Substitutions in a minibinder against an SCP domain-containing protein

The starting design is an 89-residue minibinder that lays strands and two helices against a largely loop-built surface of its target, an SCP domain-containing protein from Mucoromycota.

Target, possibly one domain of the full protein: MRNSSSQAQLVLKLHNKYRAIHHAPALTWSSKLASSAHAWASQCDFKHSGDRYGENLALGYKDWNAAVGAWYDEGKHYNYNKGGFSIATGHFTQVVWKSTKQLGCAAVTCPKLGGTYYVCQYNPPGNVIDVHNAAFKRNVLKP

Starting design: VPSFDAERSRLHQLGAPDPEGFQLVMTIEDETVTVTYEFSPEQRAEVQRILDRLNEIADEETEATDAESRALLARLVELAEQSPILSEQ

Predicted structure:
């Protein structure tokens, strides 16, 4: 990550701060994922891209600290014993997903959406649904 | 046929409504296949019931809950295959 924008460095640092709390290895920046996220964000459609990556979206936050913070704060509702996917916690679980290795993000001003559109993509994707939530239990560790 | 023990998506839109539906990005473990599903309102209700049930029985590791979990996962794959919108790249 050399001569990256200060925003790329910030969003990566924010993820890795939260991941460290949950014993997840630091992510590395992927320019491929960042370009993919930027291309999607630039369409200003507030929906998931359909790419094969993991993906977190946010709209209308003032900056990356607020957006990533809101994703992470979903963890207040997460049941570590059961694990599992839910709409209420799915952004948090992706942020801290242990086996995810790479991150790429973009933020784009979208007047038609009424704010800044934040897109992060993750590889390998998290939130794997399987028998007995085994992947969640293995990849979303308590602090 | 690929095993349904693959990665599943997530999705939550923060800060804005999503009137078009619930989208789920899934990955099949042995081959990374990511699909976005747009479910009808009726399908979304069934998907939500499946997810809720999988979470409810997650801690009960018996032969019966293994069988139920596999059946629920198979049904989830079936619903995804019925979706008219697939983005597999």
């Amino acid at each position: 990550m050399r001569n990256s924008s200060s925003q790329a460095q910030l969003v990566l640092k924010l993820h890795n701060k939260y991941r460290a709390i949950h014993h997840a290895p630091a992510l590395t920046w992927s320019s491929k994922l960042a370009s993919s996220a930027h291309a999607w964000a630039s369409q200003c459609d507030f929906k998931h891209s359909g790419d094969r990556y993991g993906e977190n979206l946010a709209l209308g936050y003032k900056d990356w600290n607020a957006a990533v913070g809101a994703w992470y704060d979903e963890g207040k509702h997460y049941n570590y014993n059961k694990g599992g996917f839910s709409i209420a916690t799915g952004h948090f679980t992706q942020v801290v997903w242990k086996s995810t290795k790479q991150l790429g993000c973009a933020a784009v001003t979208c007047p038609k959406l009424g704010g800044t559109y934040y897109v992060c993509q993750y590889n390998p994707p998290g939130n794997v649904i399987d028998v007995h939530n085994a992947a969640f239990k293995r990849n979303v560790l308590k602090p | 046929v690929p095993s349904f023990d693959a990665e599943r998506s997530r999705l939550h839109q923060l800060g804005a409504p999503d009137p078009e539906g619930f989208q789920l990005v899934m990955t099949i473990e042995d081959e990374t296949v990511t699909v976005t599903y747009e479910f009808s309102p009726e399908q979304r209700a069934e998907v939500q019931r499946i997810l809720d049930r999988l979470n409810e029985i997650a801690d009960e590791e018996t032969e019966a809950t293994d069988a139920e979990s596999r059946a629920l996962l198979a049904r989830l794959v079936e619903l995804a295959e019925q979706s008219p919108i697939l983005s597999e790249q």

The structures and binding effects described here all come from computation, so experiments might disagree.

The binder's first helix sets Leu51 against target Phe85, hydrogen-bonds through Asn55 to target Phe85 and Asn133, and rests Ala58 on target His132 and Asn133. Its second helix covers target Val131 with Ser69, Arg70 and Leu73. Each trial modifies the baseline, the best design so far, beginning with this one.

Trial 1. What comes of changing leucine 11 to methionine, alanine 58 to valine and serine 87 to alanine? Result: Predicted affinity is lower, and the baseline stays. The binder shifts, with Val58 reaching target Lys82 and moving its backbone hydrogen bond from target Lys137 to His132. Ala87, lacking a hydroxyl, loses the bond to target Gly50, while position 11 has no stable contact either way. No single substitution can be blamed.

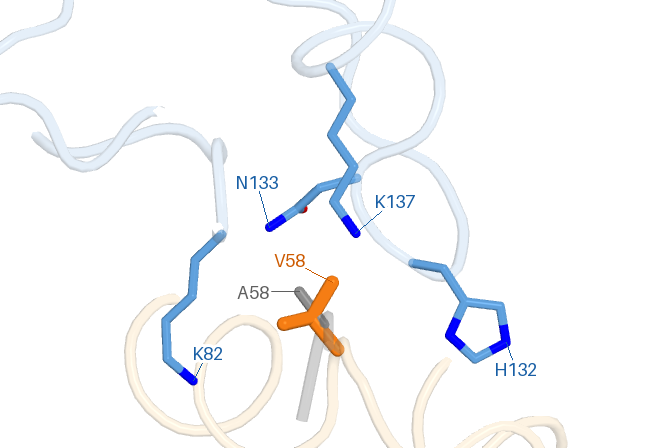
Alanine 58 to valine beside target Lys82, His132, Asn133 and Lys137, with the old side chain gray, the new one orange and target residues blue. Throughout, dashed lines are the polar contacts of just the one model drawn; the discussion ignores those that don't recur across predictions.

Trial 2. What about glutamate 7 to phenylalanine, arginine 10 to glutamine and leucine 76 to phenylalanine? Result: The predicted effect is negative, and the set is dropped. None of the original residues holds a lasting target contact, and the variant cannot be placed reliably, so the cause is unclear.

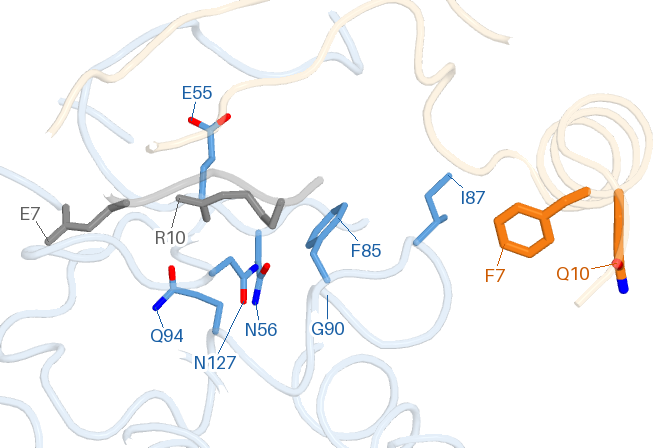
Arginine 10 to glutamine and glutamate 7 to phenylalanine, overlaid on the baseline pose near target Glu55, Phe85, Ile87 and Asn127.

Trial 3. How do serine 9 to glutamine, glutamine 23 to phenylalanine and arginine 70 to methionine fare? Result: Predicted affinity is about the same, so none is kept. In a shifted pose, Phe23 lies against target His48, which glutamine only grazes. Met70 preserves the contact with target Val131, and position 9 has no regular partner. The added aromatic contact brings no evident net benefit in this combination.

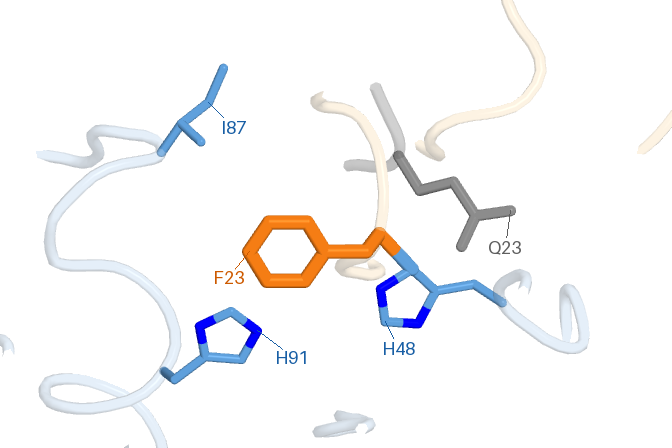
Glutamine 23 to phenylalanine near target His48, Ile87 and His91, with the old binder overlaid on the new pose.

Trial 4. What does glutamine 89 to histidine do? Result: The predicted effect is neutral, and the baseline stands. The pose moves, but neither side chain at the binder's C-terminus settles against the target.

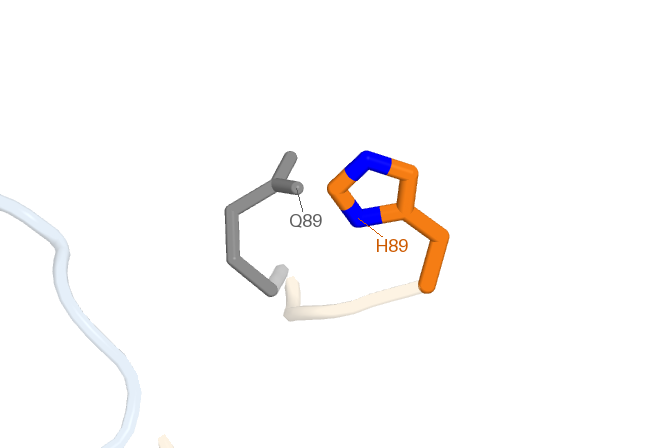
Glutamine 89 to histidine, overlaid in the new pose, with no target residue near enough to draw.

Trial 5. And glutamine 89 to methionine? Result: Predicted binding is essentially unchanged, and glutamine stays. Although the binder shifts again, the hydrophobic side chain finds no more of a partner than the polar one.

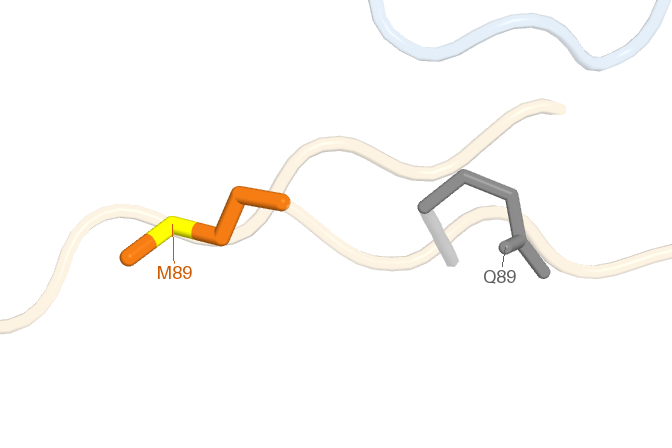
Glutamine 89 to methionine, overlaid in the new pose, with no target residue in drawing range.

Trial 6. What follows from arginine 8 to lysine, arginine 10 to leucine and alanine 58 to glycine? Result: The set is predicted to weaken binding greatly and is discarded. Of the original three, only Ala58 steadily touches the target, and the variant has no dependable pose. Glycine may loosen the helix and give up packing on target His132 and Asn133, though the arginine replacements could also matter.

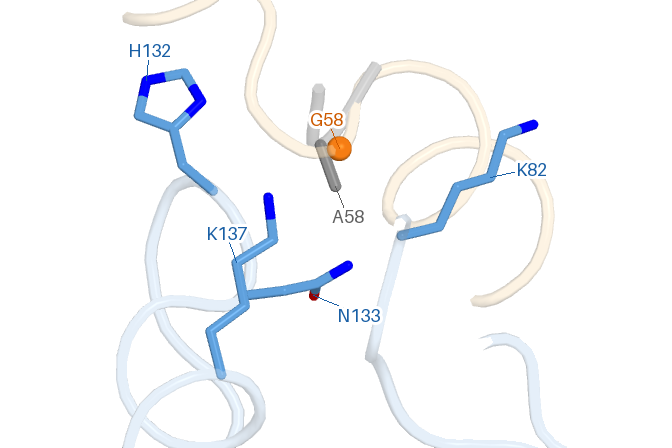
Alanine 58 to glycine with target Lys82, His132, Asn133 and Lys137.

Trial 7. How does the design respond to glutamine 13 to methionine? Result: Predicted affinity is much higher, and this becomes the baseline. Gln13, in the first strand, only brushes target Phe46. In a shifted pose, Met13 packs against target Phe85 and Ile129, and its backbone hydrogen-bonds to that of target Asn127. Binder Leu11 likewise pairs backbones with target Ile129, and binder His12 meets target Pro125 and Val128. Flexible, nonpolar methionine probably anchors the strand on this hydrophobic patch, outweighing two lost links: the salt bridge from binder Asp59 to target Lys137 and the hydrogen bond from binder Asp66 to target His132.

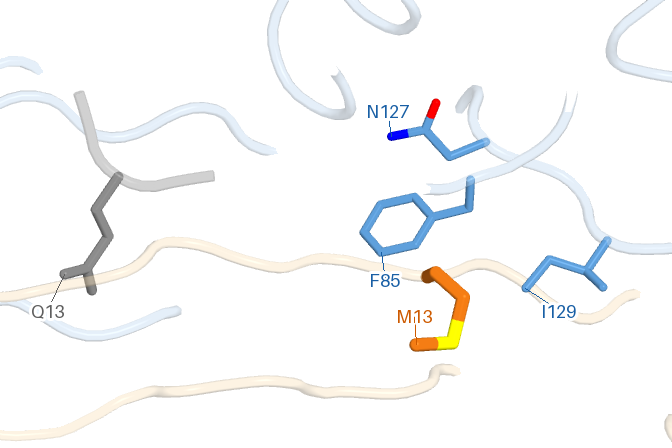
Glutamine 13 to methionine near target Phe85, Asn127 and Ile129, with the old binder overlaid on the new pose.

Trial 8. What is the effect of glutamine 89 to lysine? Result: Predicted affinity hardly moves, and the substitution is not kept. Both side chains merely skim target Asp51 and Arg52, and the new positive charge forms no salt bridge with the aspartate.

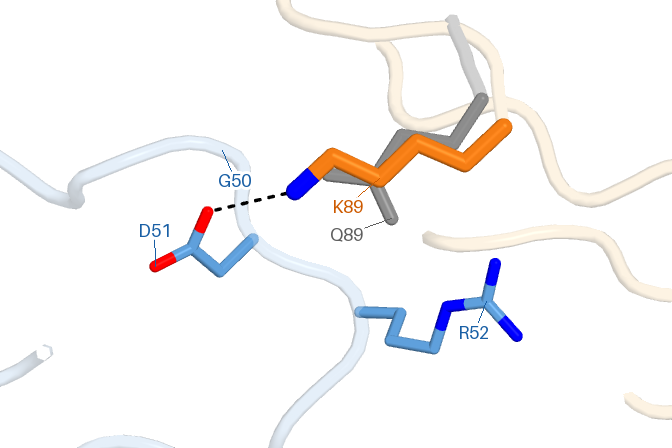
Glutamine 89 to lysine beside target Gly50, Asp51 and Arg52.

Trial 9. What happens with aspartate 66 to asparagine? Result: The predicted effect is strongly negative, so the baseline stays. Asn66, in the second helix, hydrogen-bonds to target His132, which aspartate scarcely reaches, and binder Asp59 regains its salt bridge. However, binder Gln23, Val25 and Leu86 lose their packing on target Lys47, His48 and Gly50, respectively. The local gains may come at the expense of the fit along that loop.

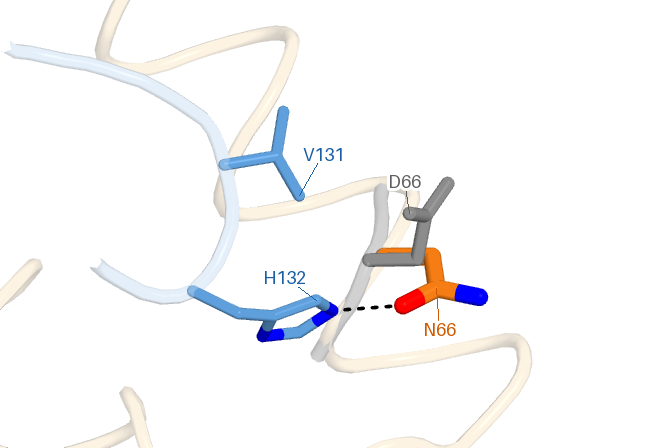
Aspartate 66 to asparagine beside target Val131 and His132.

Trial 10. How does threonine 34 to leucine fare? Result: It is predicted to weaken binding sharply and is dropped. In the third strand, threonine touches target Arg52, and leucine extends to Asp51 as well. The same packing on target Lys47, His48 and Gly50 disappears as in trial 9. A larger, nonpolar side chain may sit poorly against this charged loop.

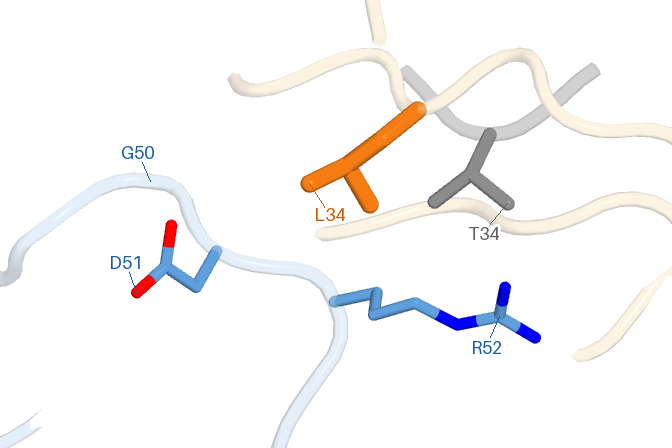
Threonine 34 to leucine beside target Gly50, Asp51 and Arg52.

Trial 11. What about alanine 58 to lysine? Result: Predicted affinity is far lower, and alanine remains. Ala58 nestles among target Lys82, His132 and Asn133, with its backbone bonded to target Lys137, whereas the variant cannot be positioned with confidence. A long, positive side chain plausibly crowds the site and repels the target's lysines.

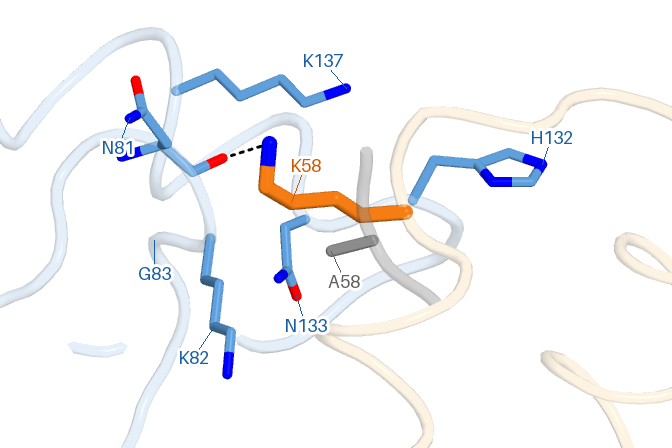
Alanine 58 to lysine among target residues including Lys82, His132, Asn133 and Lys137.

Trial 12. What does threonine 36 to histidine do? Result: The predicted effect is negative, and the baseline holds. Thr36, in the third strand, touches target Gly50 and hydrogen-bonds to its backbone. Histidine keeps this, adds a bond to the backbone of target Asp51, and packs against target Asp51 and Arg52. These added contacts do not explain the decline.

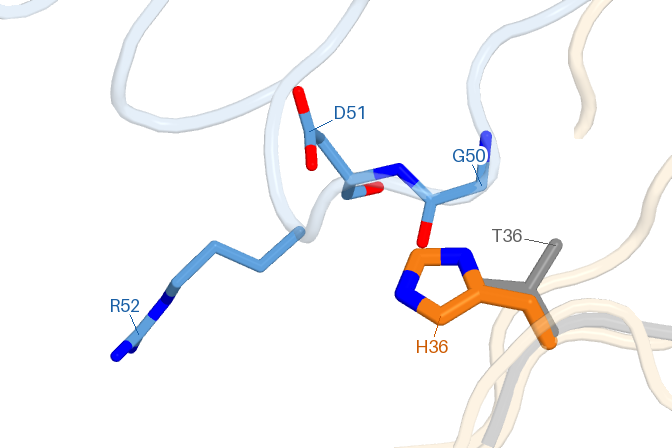
Threonine 36 to histidine beside target Gly50, Asp51 and Arg52.

Trial 13. What comes of isoleucine 57 to alanine? Result: Predicted affinity is much lower, so isoleucine stays. Either residue in this first-helix position only grazes target His132. Yet binder Gln23 loses its packing on target Lys47 and its hydrogen bond to target His48, and binder Val25 also leaves that histidine. Isoleucine's bulk may support the binder's own fold and so position distant contacts.

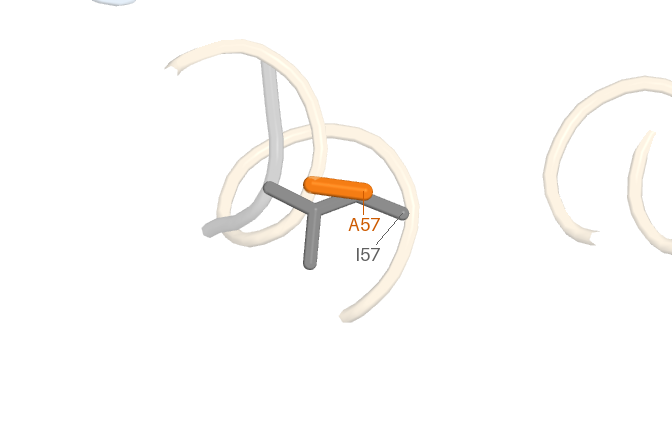
Isoleucine 57 to alanine, with no target residue close enough to show.

Trial 14. How do histidine 12 to arginine, alanine 16 to aspartate and serine 69 to alanine act together? Result: They are predicted to strengthen binding, and all enter the baseline. Arg12 retains the packing on target Pro125 and Val128 and adds a hydrogen bond to the backbone of target Arg52, plausibly through its longer reach. Asp16, like alanine, only brushes target His48 and His91, and Ala69 stays on target Val131. Binder Leu24 also gains contact with target Ile87. The credit cannot be assigned to any one substitution.

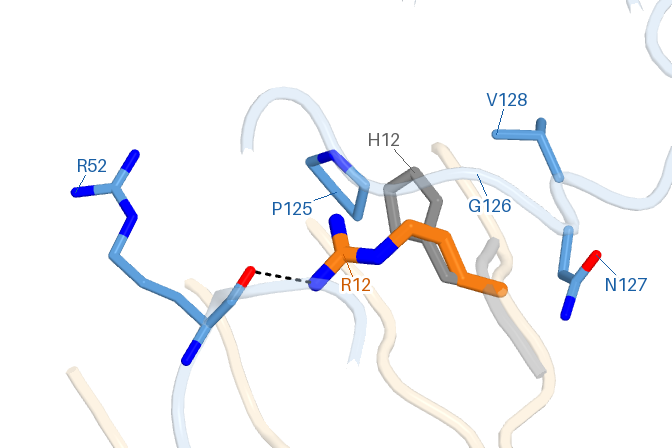
Histidine 12 to arginine with target Arg52 and Pro125 through Val128.

Trial 15. What is the effect of arginine 70 to tryptophan? Result: The predicted effect is strongly negative, and arginine is retained. Both residues rest on target Val131, but binder Gln23, Leu24 and Val25 lose their packing on target Lys47, Ile87 and His48, respectively. The bulky ring may disturb how the binder seats, despite a new contact between binder Phe22 and target Phe85.

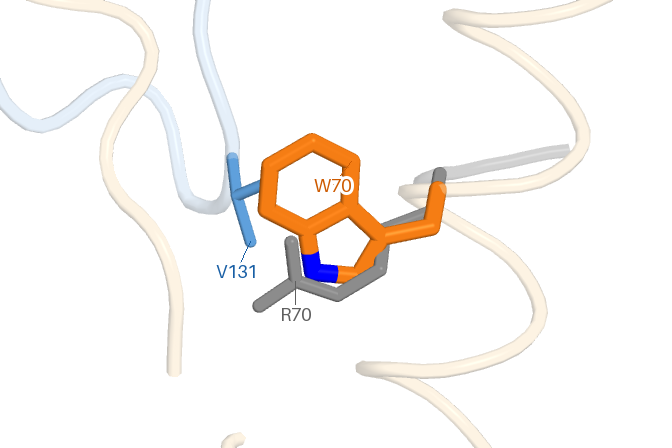
Arginine 70 to tryptophan beside target Val131.

Trial 16. What follows from valine 33 to alanine, glutamine 43 to alanine and aspartate 66 to threonine? Result: Predicted affinity is higher, and the set is carried forward. Positions 33 and 43 have no stable target contact before or after, while Thr66 gains a hydrogen bond to target His132. Binder Leu14 now meets target Glu55, and binder Glu61 forms a salt bridge with target Lys137, though binder Val25 and Arg70 lose their packing. Asn66 bonds to the same histidine in trial 9 and fares poorly, so that bond alone is unlikely to explain the gain.

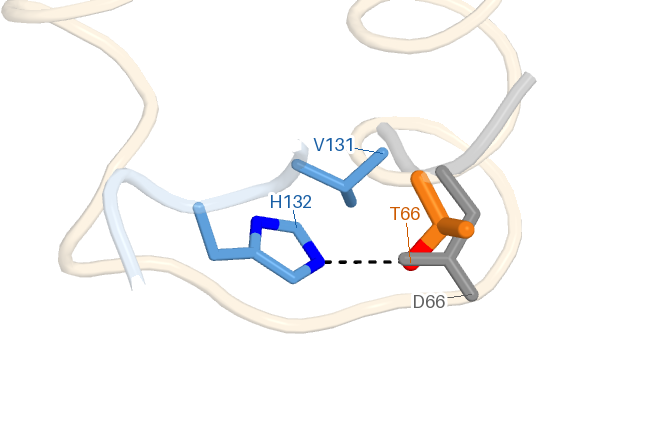
Aspartate 66 to threonine beside target Val131 and His132.

The best design overall combines the substitutions of trials 7, 14 and 16, and its predicted affinity is much higher than that of the starting design.

Final design: VPSFDAERSRLRMLGDPDPEGFQLVMTIEDETATVTYEFSPEARAEVQRILDRLNEIADEETEATTAEARALLARLVELAEQSPILSEQ

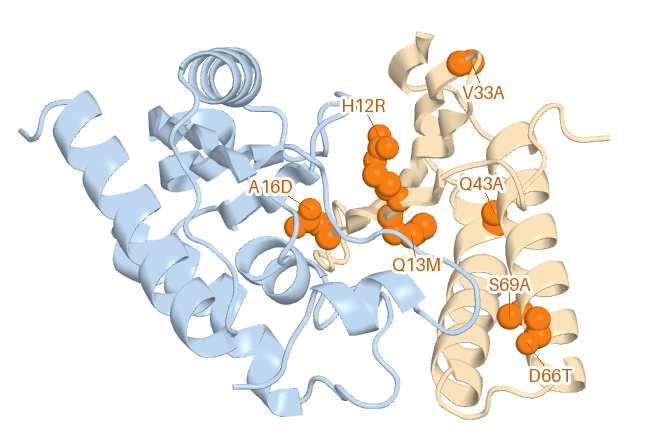
The final complex, with the target pale blue, the binder pale orange and side chains that differ from the start as orange spheres.

What does this target want from a binder? The predictions favor a first strand that pairs backbones with target Asn127 and Ile129 and sets a hydrophobic side chain, Met13, against target Phe85 and Ile129. This is the only gain traced to a single substitution. Polar neighbors complement it in the final model: binder Arg12 reaches the backbone of target Arg52, and binder Asp16 now hydrogen-bonds to target His48 and His91.

Along the helices, the predictions favor nonpolar Leu51 on target Phe85, Ala69 and Leu73 on target Val131, hydrogen-bonding side chains in Asn55 and Thr66, and a small alanine at binder position 58. Beside target Gly50 to Arg52, compact, polar threonines at binder positions 34 and 36 fare better than the larger replacements tried.

The predictions disfavor lysine at binder position 58, asparagine at 66, tryptophan at 70 and trimming Ile57 to alanine, while position 89 is indifferent to the changes tried. Several large predicted losses share the separation of binder Gln23 from target Lys47, which suggests that preserving the fit across the whole site matters more than adding a local contact.